User: The target is a PAAR motif protein from Pseudomonadota, possibly a single domain of it: MHRPVIVLNDPTSHGGKVMTASSSMEIDGMPVALLHDLVSCPKHGPNKIIECDVGYQEGGRGVVVHYCKTECGAVVRATQTAVDF
The starting nanobody, numbered sequentially along its chain, is: QVQLVESGGGLVQAGGSLRLSCAASRRLISNANMAWFRQAPGKEREFVAKINLIYGLTTYGDSVKGRFTISRDKGKNTVYLQMDSLKPEDTAVYYCAASESGIHEKYPSSFDYWGQGTQVTVSS

This is the structural model for those sequences.
């Protein structure tokens, strides 16, 4: 069981959302976020996602998964269901 | 070593559909990718579609986006390419490819294993 990936517009624990999803990858038509993609934050303003799955990456930036941390101390929360392979 | 076997190629009229299959000889590791490339005579091998086997993440070449769908069997070493709204320009040998690197790339050199290819011919 793997943590689900983060896509554009997924929420953060500070009430923000994922603002950029710069990968060339999709799941269910939704673009997938990578390390250093931006989130919004009502309290702290835009800031970067700073954690990822280092085991799968594009251009040196790992895929962002559920509970990855942001610079402002939030976590991103996936709306996608985990997929078993 | 992994062996890839494509099937499902053939002759079809423009506007029609085909479904290609690619079976791997063993289970690939969790961070693996499987992809389809195609090559028309006198042209370089062109990226068509890719799927990541752990997350199900997909990527499509611009010329096929919206018409082709890559998918996989859960728990199996098989991927499919559903090709709809086929055009004569889709005529090519279609190759299945796989990599186990955990790196998302779309260049042929990033793939370690290749199938023999299956011919798809779209008549006008």
What does the site look like?

Model: It is made of target loops, with hydrophobic residues such as Val5, Met25, Ile27, Tyr56 and Phe85 beside the acidic Glu26 and Asp53. The nanobody approaches mainly through CDR2, helped by CDR1 and CDR3. Every verdict on binding comes from a computed assessment of the interface, and the structures too are predicted rather than measured.

User: What happens with p.Thr58Tyr + p.Ile103Lys?

Model: Thr58 in CDR2 pairs its backbone with the target's Glu26, while Ile103 in CDR3 only grazes target Tyr56 and Gln57. The variant is predicted to bind better and becomes the incumbent. Tyr58 keeps the pairing, rests against target Glu26 and Ile27, and hydrogen-bonds to the target's Gly29 backbone. Lys103 hardly meets the target. The ring's added contacts could help, but the two changes cannot be separated here.

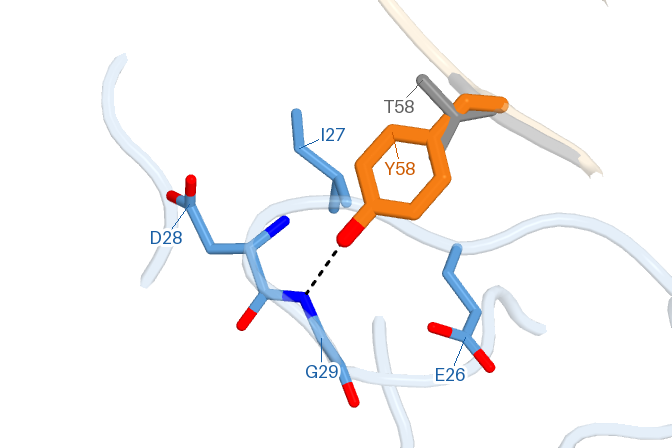
The p.Thr58Tyr change near target Glu26, Ile27 and Gly29, with the old side chain gray, the new one orange and target residues blue. Here and below, any dashes link polar atoms that lie close in one sampled model; a bond that most other predictions lack is treated as absent in the text.

User: And p.Asn52Val + p.Tyr107Arg?

Model: Asn52 in CDR2 lies against the target's Tyr56; Tyr107 in CDR3 has no lasting target contact. The calculation favors this pair, so both carry forward. Val52 still meets that ring, and binder residues 103 and 104 gain backbone hydrogen bonds to target Tyr56. A nonpolar valine may suit the aromatic surface, though Arg107, which stays clear of the target, could contribute indirectly.

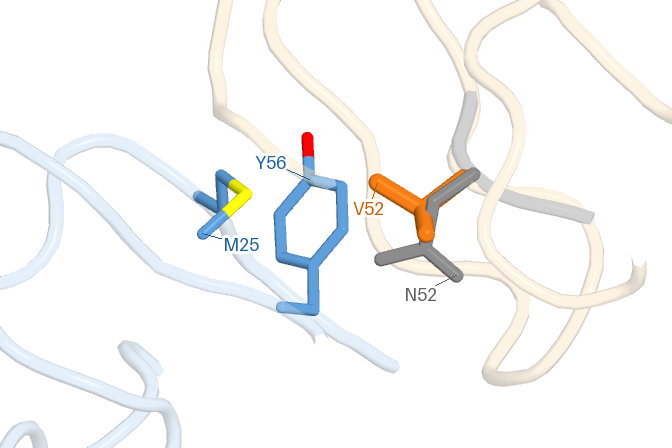
The p.Asn52Val change beside target Met25 and Tyr56.

User: What about p.Tyr55Phe + p.Thr59Arg?

Model: In CDR2, Tyr55 sits on target Val5 and Val65 and hydrogen-bonds to target Asp53, while Thr59 bonds to the target's Ser24 backbone. Predicted binding is much weaker. Arg59 keeps its bond and Phe55 still contacts the valines, but the Asp53 bond disappears, as do those from binder Asn33 and Lys50 to target Tyr56. The missing hydroxyl is a plausible cause, although the arginine may share responsibility.

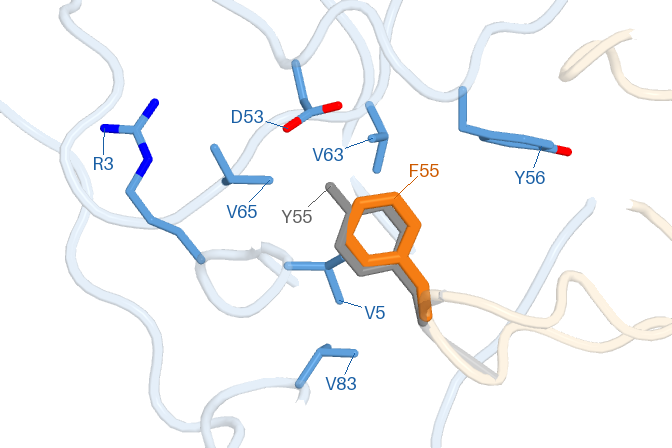
The p.Tyr55Phe change among target Val5, Asp53, Tyr56 and Val65.

User: How does p.Tyr55Ser + p.Tyr58Phe fare?

Model: Tyr55 links the target's valines and Asp53, and Tyr58 lies along target Glu26 and Ile27, reaching Gly29. The variant is strongly disfavored by the calculation. Ser55 touches target Phe85 instead, Phe58 merely brushes Glu26, and binder Thr59 loses its bond to target Ser24. Serine has a hydroxyl but probably lacks the reach to replace tyrosine, and the CDR2 edge appears to loosen.

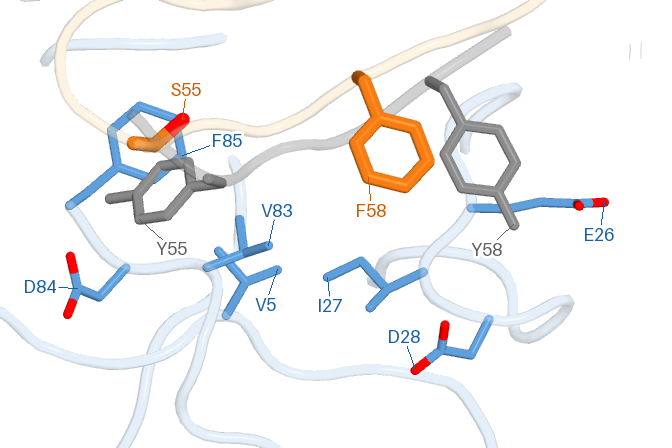
The p.Tyr55Ser and p.Tyr58Phe changes with target Val5, Glu26, Ile27 and Phe85.

User: What does p.Ile54Leu do?

Model: Ile54 in CDR2 rests on the target's His2. This change is expected to enhance affinity, and the variant takes over as the incumbent. Leu54 touches both His2 and Phe85 of the target. The two side chains are isomers, so shape is the likely reason: branching farther from the backbone seems to let leucine reach both rings.

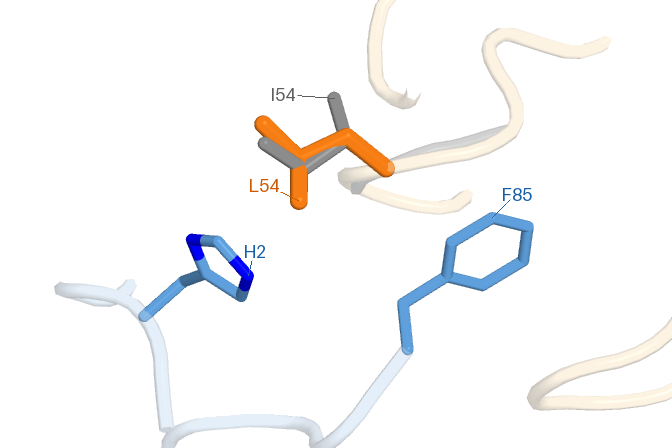
The p.Ile54Leu change with target His2 and Phe85.

User: And p.Lys103His?

Model: Lys103 hydrogen-bonds through its backbone to the target's Tyr56. Predicted binding is essentially unchanged, so lysine stays. His103 makes the same bond, which suggests that the main chain matters more here than the choice between these side chains.

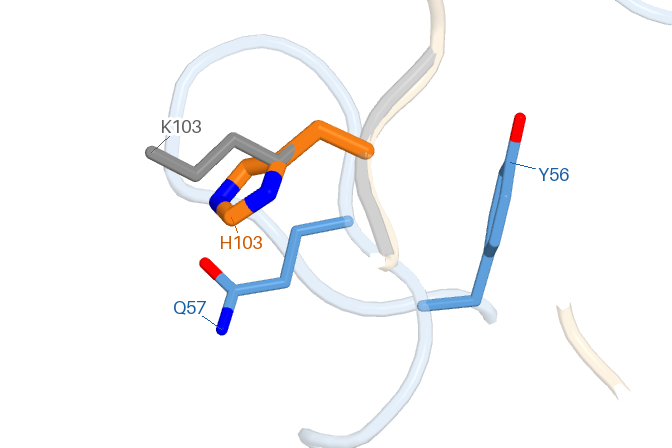
The p.Lys103His change near target Tyr56 and Gln57.

User: What comes of p.Val52Ile + p.His104Thr?

Model: Val52 contacts the target's Tyr56. His104 in CDR3 hydrogen-bonds to target Ser24, nestles against Met25, Tyr56 and Glu58, and makes backbone bonds to Tyr56 and Gln57. The pair is computed to be highly unfavorable. No reliable bound arrangement emerges, so new contacts cannot be described. Threonine may be too small for the histidine's many roles, or isoleucine may crowd the target's ring.

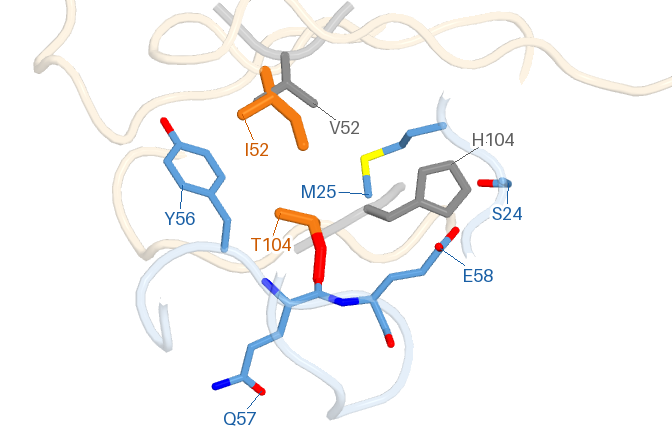
The p.His104Thr and p.Val52Ile changes with target Ser24, Met25, Tyr56, Gln57 and Glu58.

User: How about p.Leu53Val + p.Tyr55Asn?

Model: Leu53 in CDR2 leans on the target's Phe85, and Tyr55 spans target Val5, Val65 and Asp53. This variant is predicted to bind worse. Val53 has no persistent contact, and Asn55 trades the tyrosine's partners for target Val83. Both side chains are shorter and probably fail to reach the original surfaces.

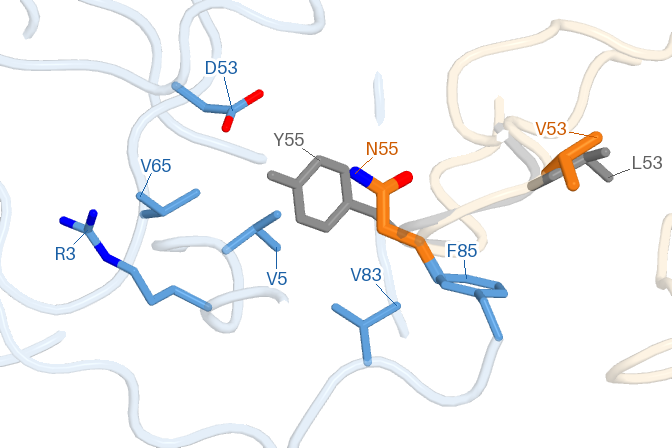
The p.Tyr55Asn and p.Leu53Val changes with target Val5, Asp53, Val83 and Phe85.

User: What is the result of p.Val52Phe + p.Tyr55Arg?

Model: Val52 meets the target's Tyr56, while Tyr55 covers two target valines and bonds to Asp53. The changes are expected to reduce affinity sharply. Arg55 forms a salt bridge with target Asp53 and bonds to the target's Arg3 backbone, but leaves Val65. Phe52 stays on Tyr56, yet binder Lys103 and His104 lose their backbone bonds to that residue. The bulkier ring may displace CDR3, and the salt bridge does not rescue the pair.

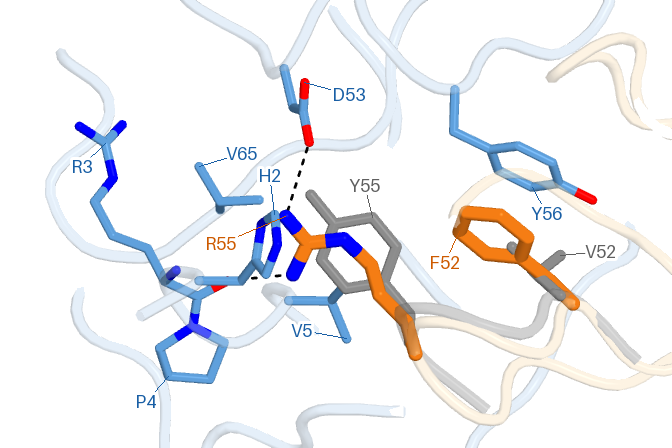
The p.Tyr55Arg and p.Val52Phe changes with target Arg3, Val5, Asp53 and Tyr56.

User: And p.Asn31Asp + p.Val52Asp?

Model: Asn31 in CDR1 bonds to the target's Gly55 backbone and, like Val52, touches target Tyr56. Computed binding is far weaker. Asp31 barely reaches Gly55, and although Asp52 remains against Tyr56, the CDR3 backbone bonds to it vanish. Aspartate cannot donate a hydrogen bond as asparagine does, and burying negative charge beside the ring is probably costly.

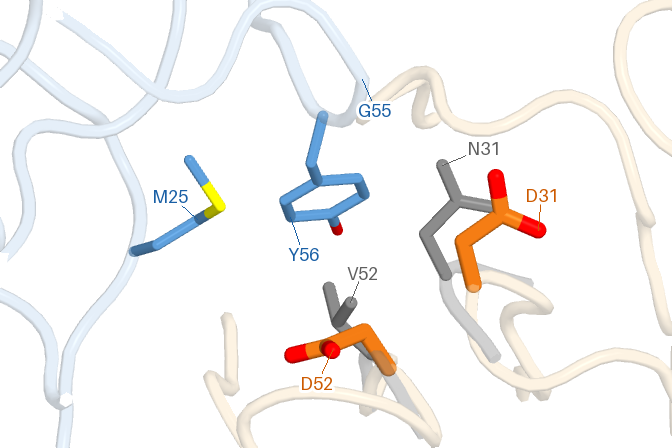
The p.Asn31Asp and p.Val52Asp changes near target Gly55 and Tyr56.

User: What about the reversion p.Tyr58Thr?

Model: Tyr58 pairs its backbone with target Glu26 and adds contacts with Ile27 and Gly29. The calculation finds little difference, and the incumbent keeps tyrosine. Thr58 retains only the backbone pairing, so that may be the important part. The ring is dispensable in this background, which cautions against crediting it with the first variant's gain.

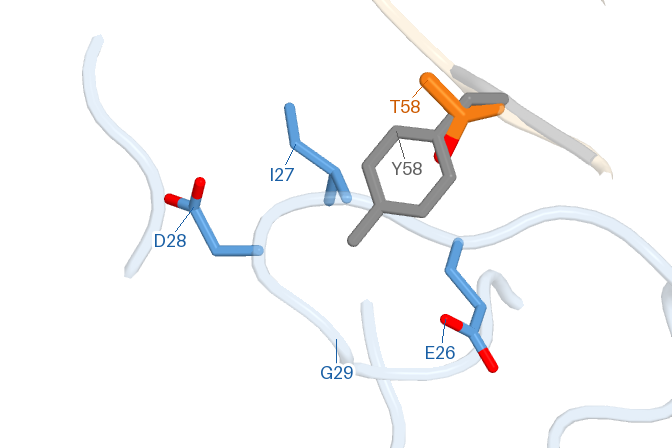
The p.Tyr58Thr change alongside target Glu26, Ile27 and Gly29.

User: How does p.Ser30Ile + p.Leu54Thr turn out?

Model: Ser30 in CDR1 skims the target's Phe85, and Leu54 touches both that ring and target His2. The combination is computed to be unfavorable. Ile30 and Thr54 each contact His2, but neither lies against Phe85. Losing that hydrophobic contact would fit the earlier preference for leucine, though the effect of Ile30 is unresolved.

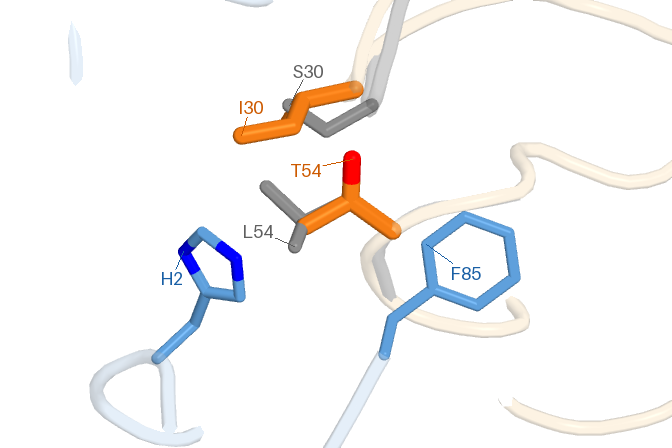
The p.Leu54Thr and p.Ser30Ile changes with target His2 and Phe85.

User: What happens with p.Tyr55Phe + p.Gly102Asp?

Model: Tyr55 offers its hydroxyl to target Asp53, and Gly102 in CDR3 pairs its backbone with target Gln57. The variant is predicted to bind much worse. Asp102 preserves the pairing, though binder His104 loses its backbone bond to target Tyr56. Phe55 stays on the valines and touches Asp53 without bonding to it. Both Phe55 variants point toward the hydroxyl, but neither isolates it.

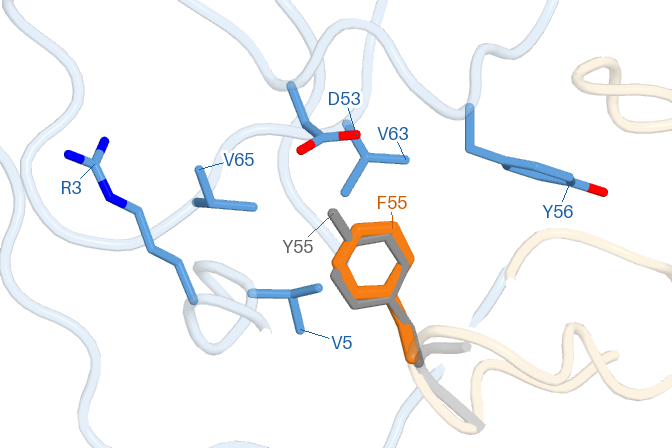
The p.Tyr55Phe change with target Val5, Asp53 and Val65.

User: And p.Tyr58Arg + p.Thr59Ile?

Model: These binder neighbors hydrogen-bond to the target backbone at Glu26 and Ser24, respectively. The calculation heavily disfavors the pair. Arg58 scarcely touches Glu26 despite its opposite charge, Ile59 makes no stable contact, and binder Leu57 slips off target Val5, Val32 and Val63. The bonds along this edge may be what holds that leucine in place.

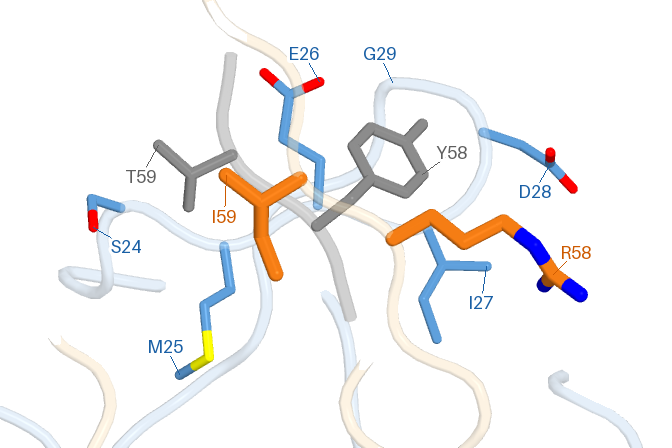
The p.Tyr58Arg and p.Thr59Ile changes along target Ser24 to Gly29.

User: What about p.Leu54Ile + p.Leu57Gln?

Model: Leu54 bridges target His2 and Phe85, while Leu57 in CDR2 sits among target Val5, Met25, Ile27, Val32 and Val63. A large drop in affinity is predicted. The model finds no dependable placement for the binder. Earlier designs accommodated Ile54, so a polar glutamine in that hydrophobic pocket is the likelier cause.

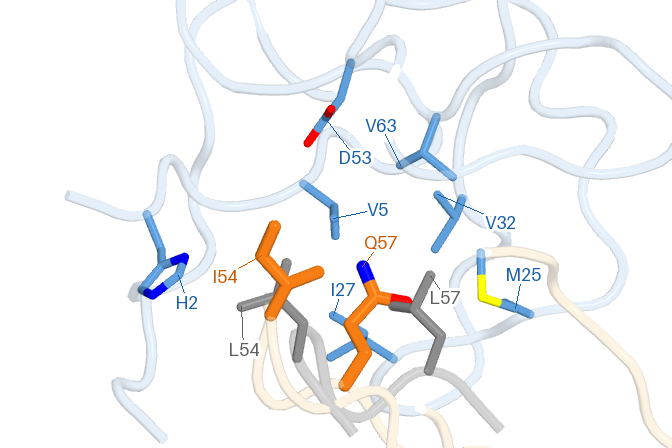
The p.Leu57Gln and p.Leu54Ile changes with target His2, Val5, Met25, Ile27, Val32 and Val63.

User: What does p.Gly56Tyr do?

Model: The binder's Gly56, in CDR2, lightly touches target Glu26 and Ile27. Predicted binding becomes much weaker. The new ring finds target Val83, but binder Leu57 loses target Val63 and binder Thr59 loses its bond to target Ser24. Glycine probably allows a loop shape or close approach that tyrosine disrupts.

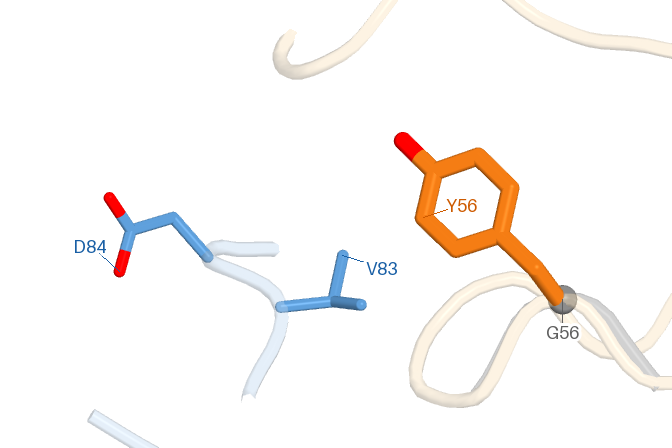
The p.Gly56Tyr change near target Val83 and Asp84.

User: And p.Leu53Lys?

Model: Leu53 lies against the target's Phe85. This change is expected to reduce affinity greatly. Lys53 still touches that ring, but binder Leu57 loses target Ile27, Val32 and Val63. A charged residue here may shift CDR2 and unseat the leucine, although the contacts do not show how.

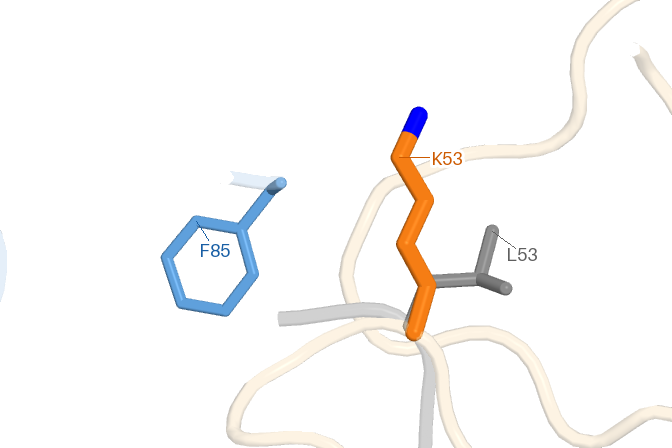
The p.Leu53Lys change beside target Phe85.

User: Which design is best overall?

Model: The incumbent, with p.Asn52Val + p.Ile54Leu + p.Thr58Tyr + p.Ile103Lys + p.Tyr107Arg, is predicted to bind far better than the start, and its modelled interface is confident.
Its sequence is: QVQLVESGGGLVQAGGSLRLSCAASRRLISNANMAWFRQAPGKEREFVAKIVLLYGLYTYGDSVKGRFTISRDKGKNTVYLQMDSLKPEDTAVYYCAASESGKHEKRPSSFDYWGQGTQVTVSS

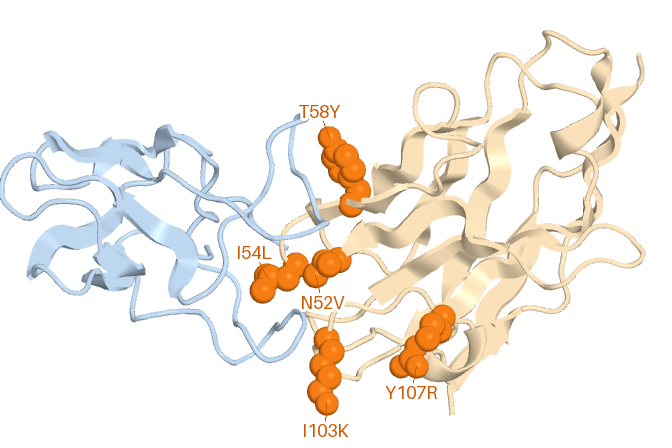
The final complex, with the target pale blue, the binder pale orange and side chains that differ from the start as orange spheres.

User: What does this target want from a binder?

Model: The predictions favor a hydrophobic CDR2 held by hydrogen bonds. Binder Leu57 fills the pocket around target Met25 and Ile27, Leu53 and Leu54 cover target Phe85, and Tyr55 combines a ring for the target's valines with a hydroxyl for its Asp53. Binder Gly56 leaves room, while position 58, as tyrosine or threonine, and Thr59 fasten the edge. Around target Tyr56, the favored binder residues are a compact Val52, polar Asn31 and Asn33, and His104, with either lysine or histidine at 103.

The calculations argue against charge at binder position 53, bulk at 56 and, from paired changes only, replacing Tyr55 or His104, making 57 polar, or enlarging or charging 52. New contacts count for little in these predictions when the existing anchors slip.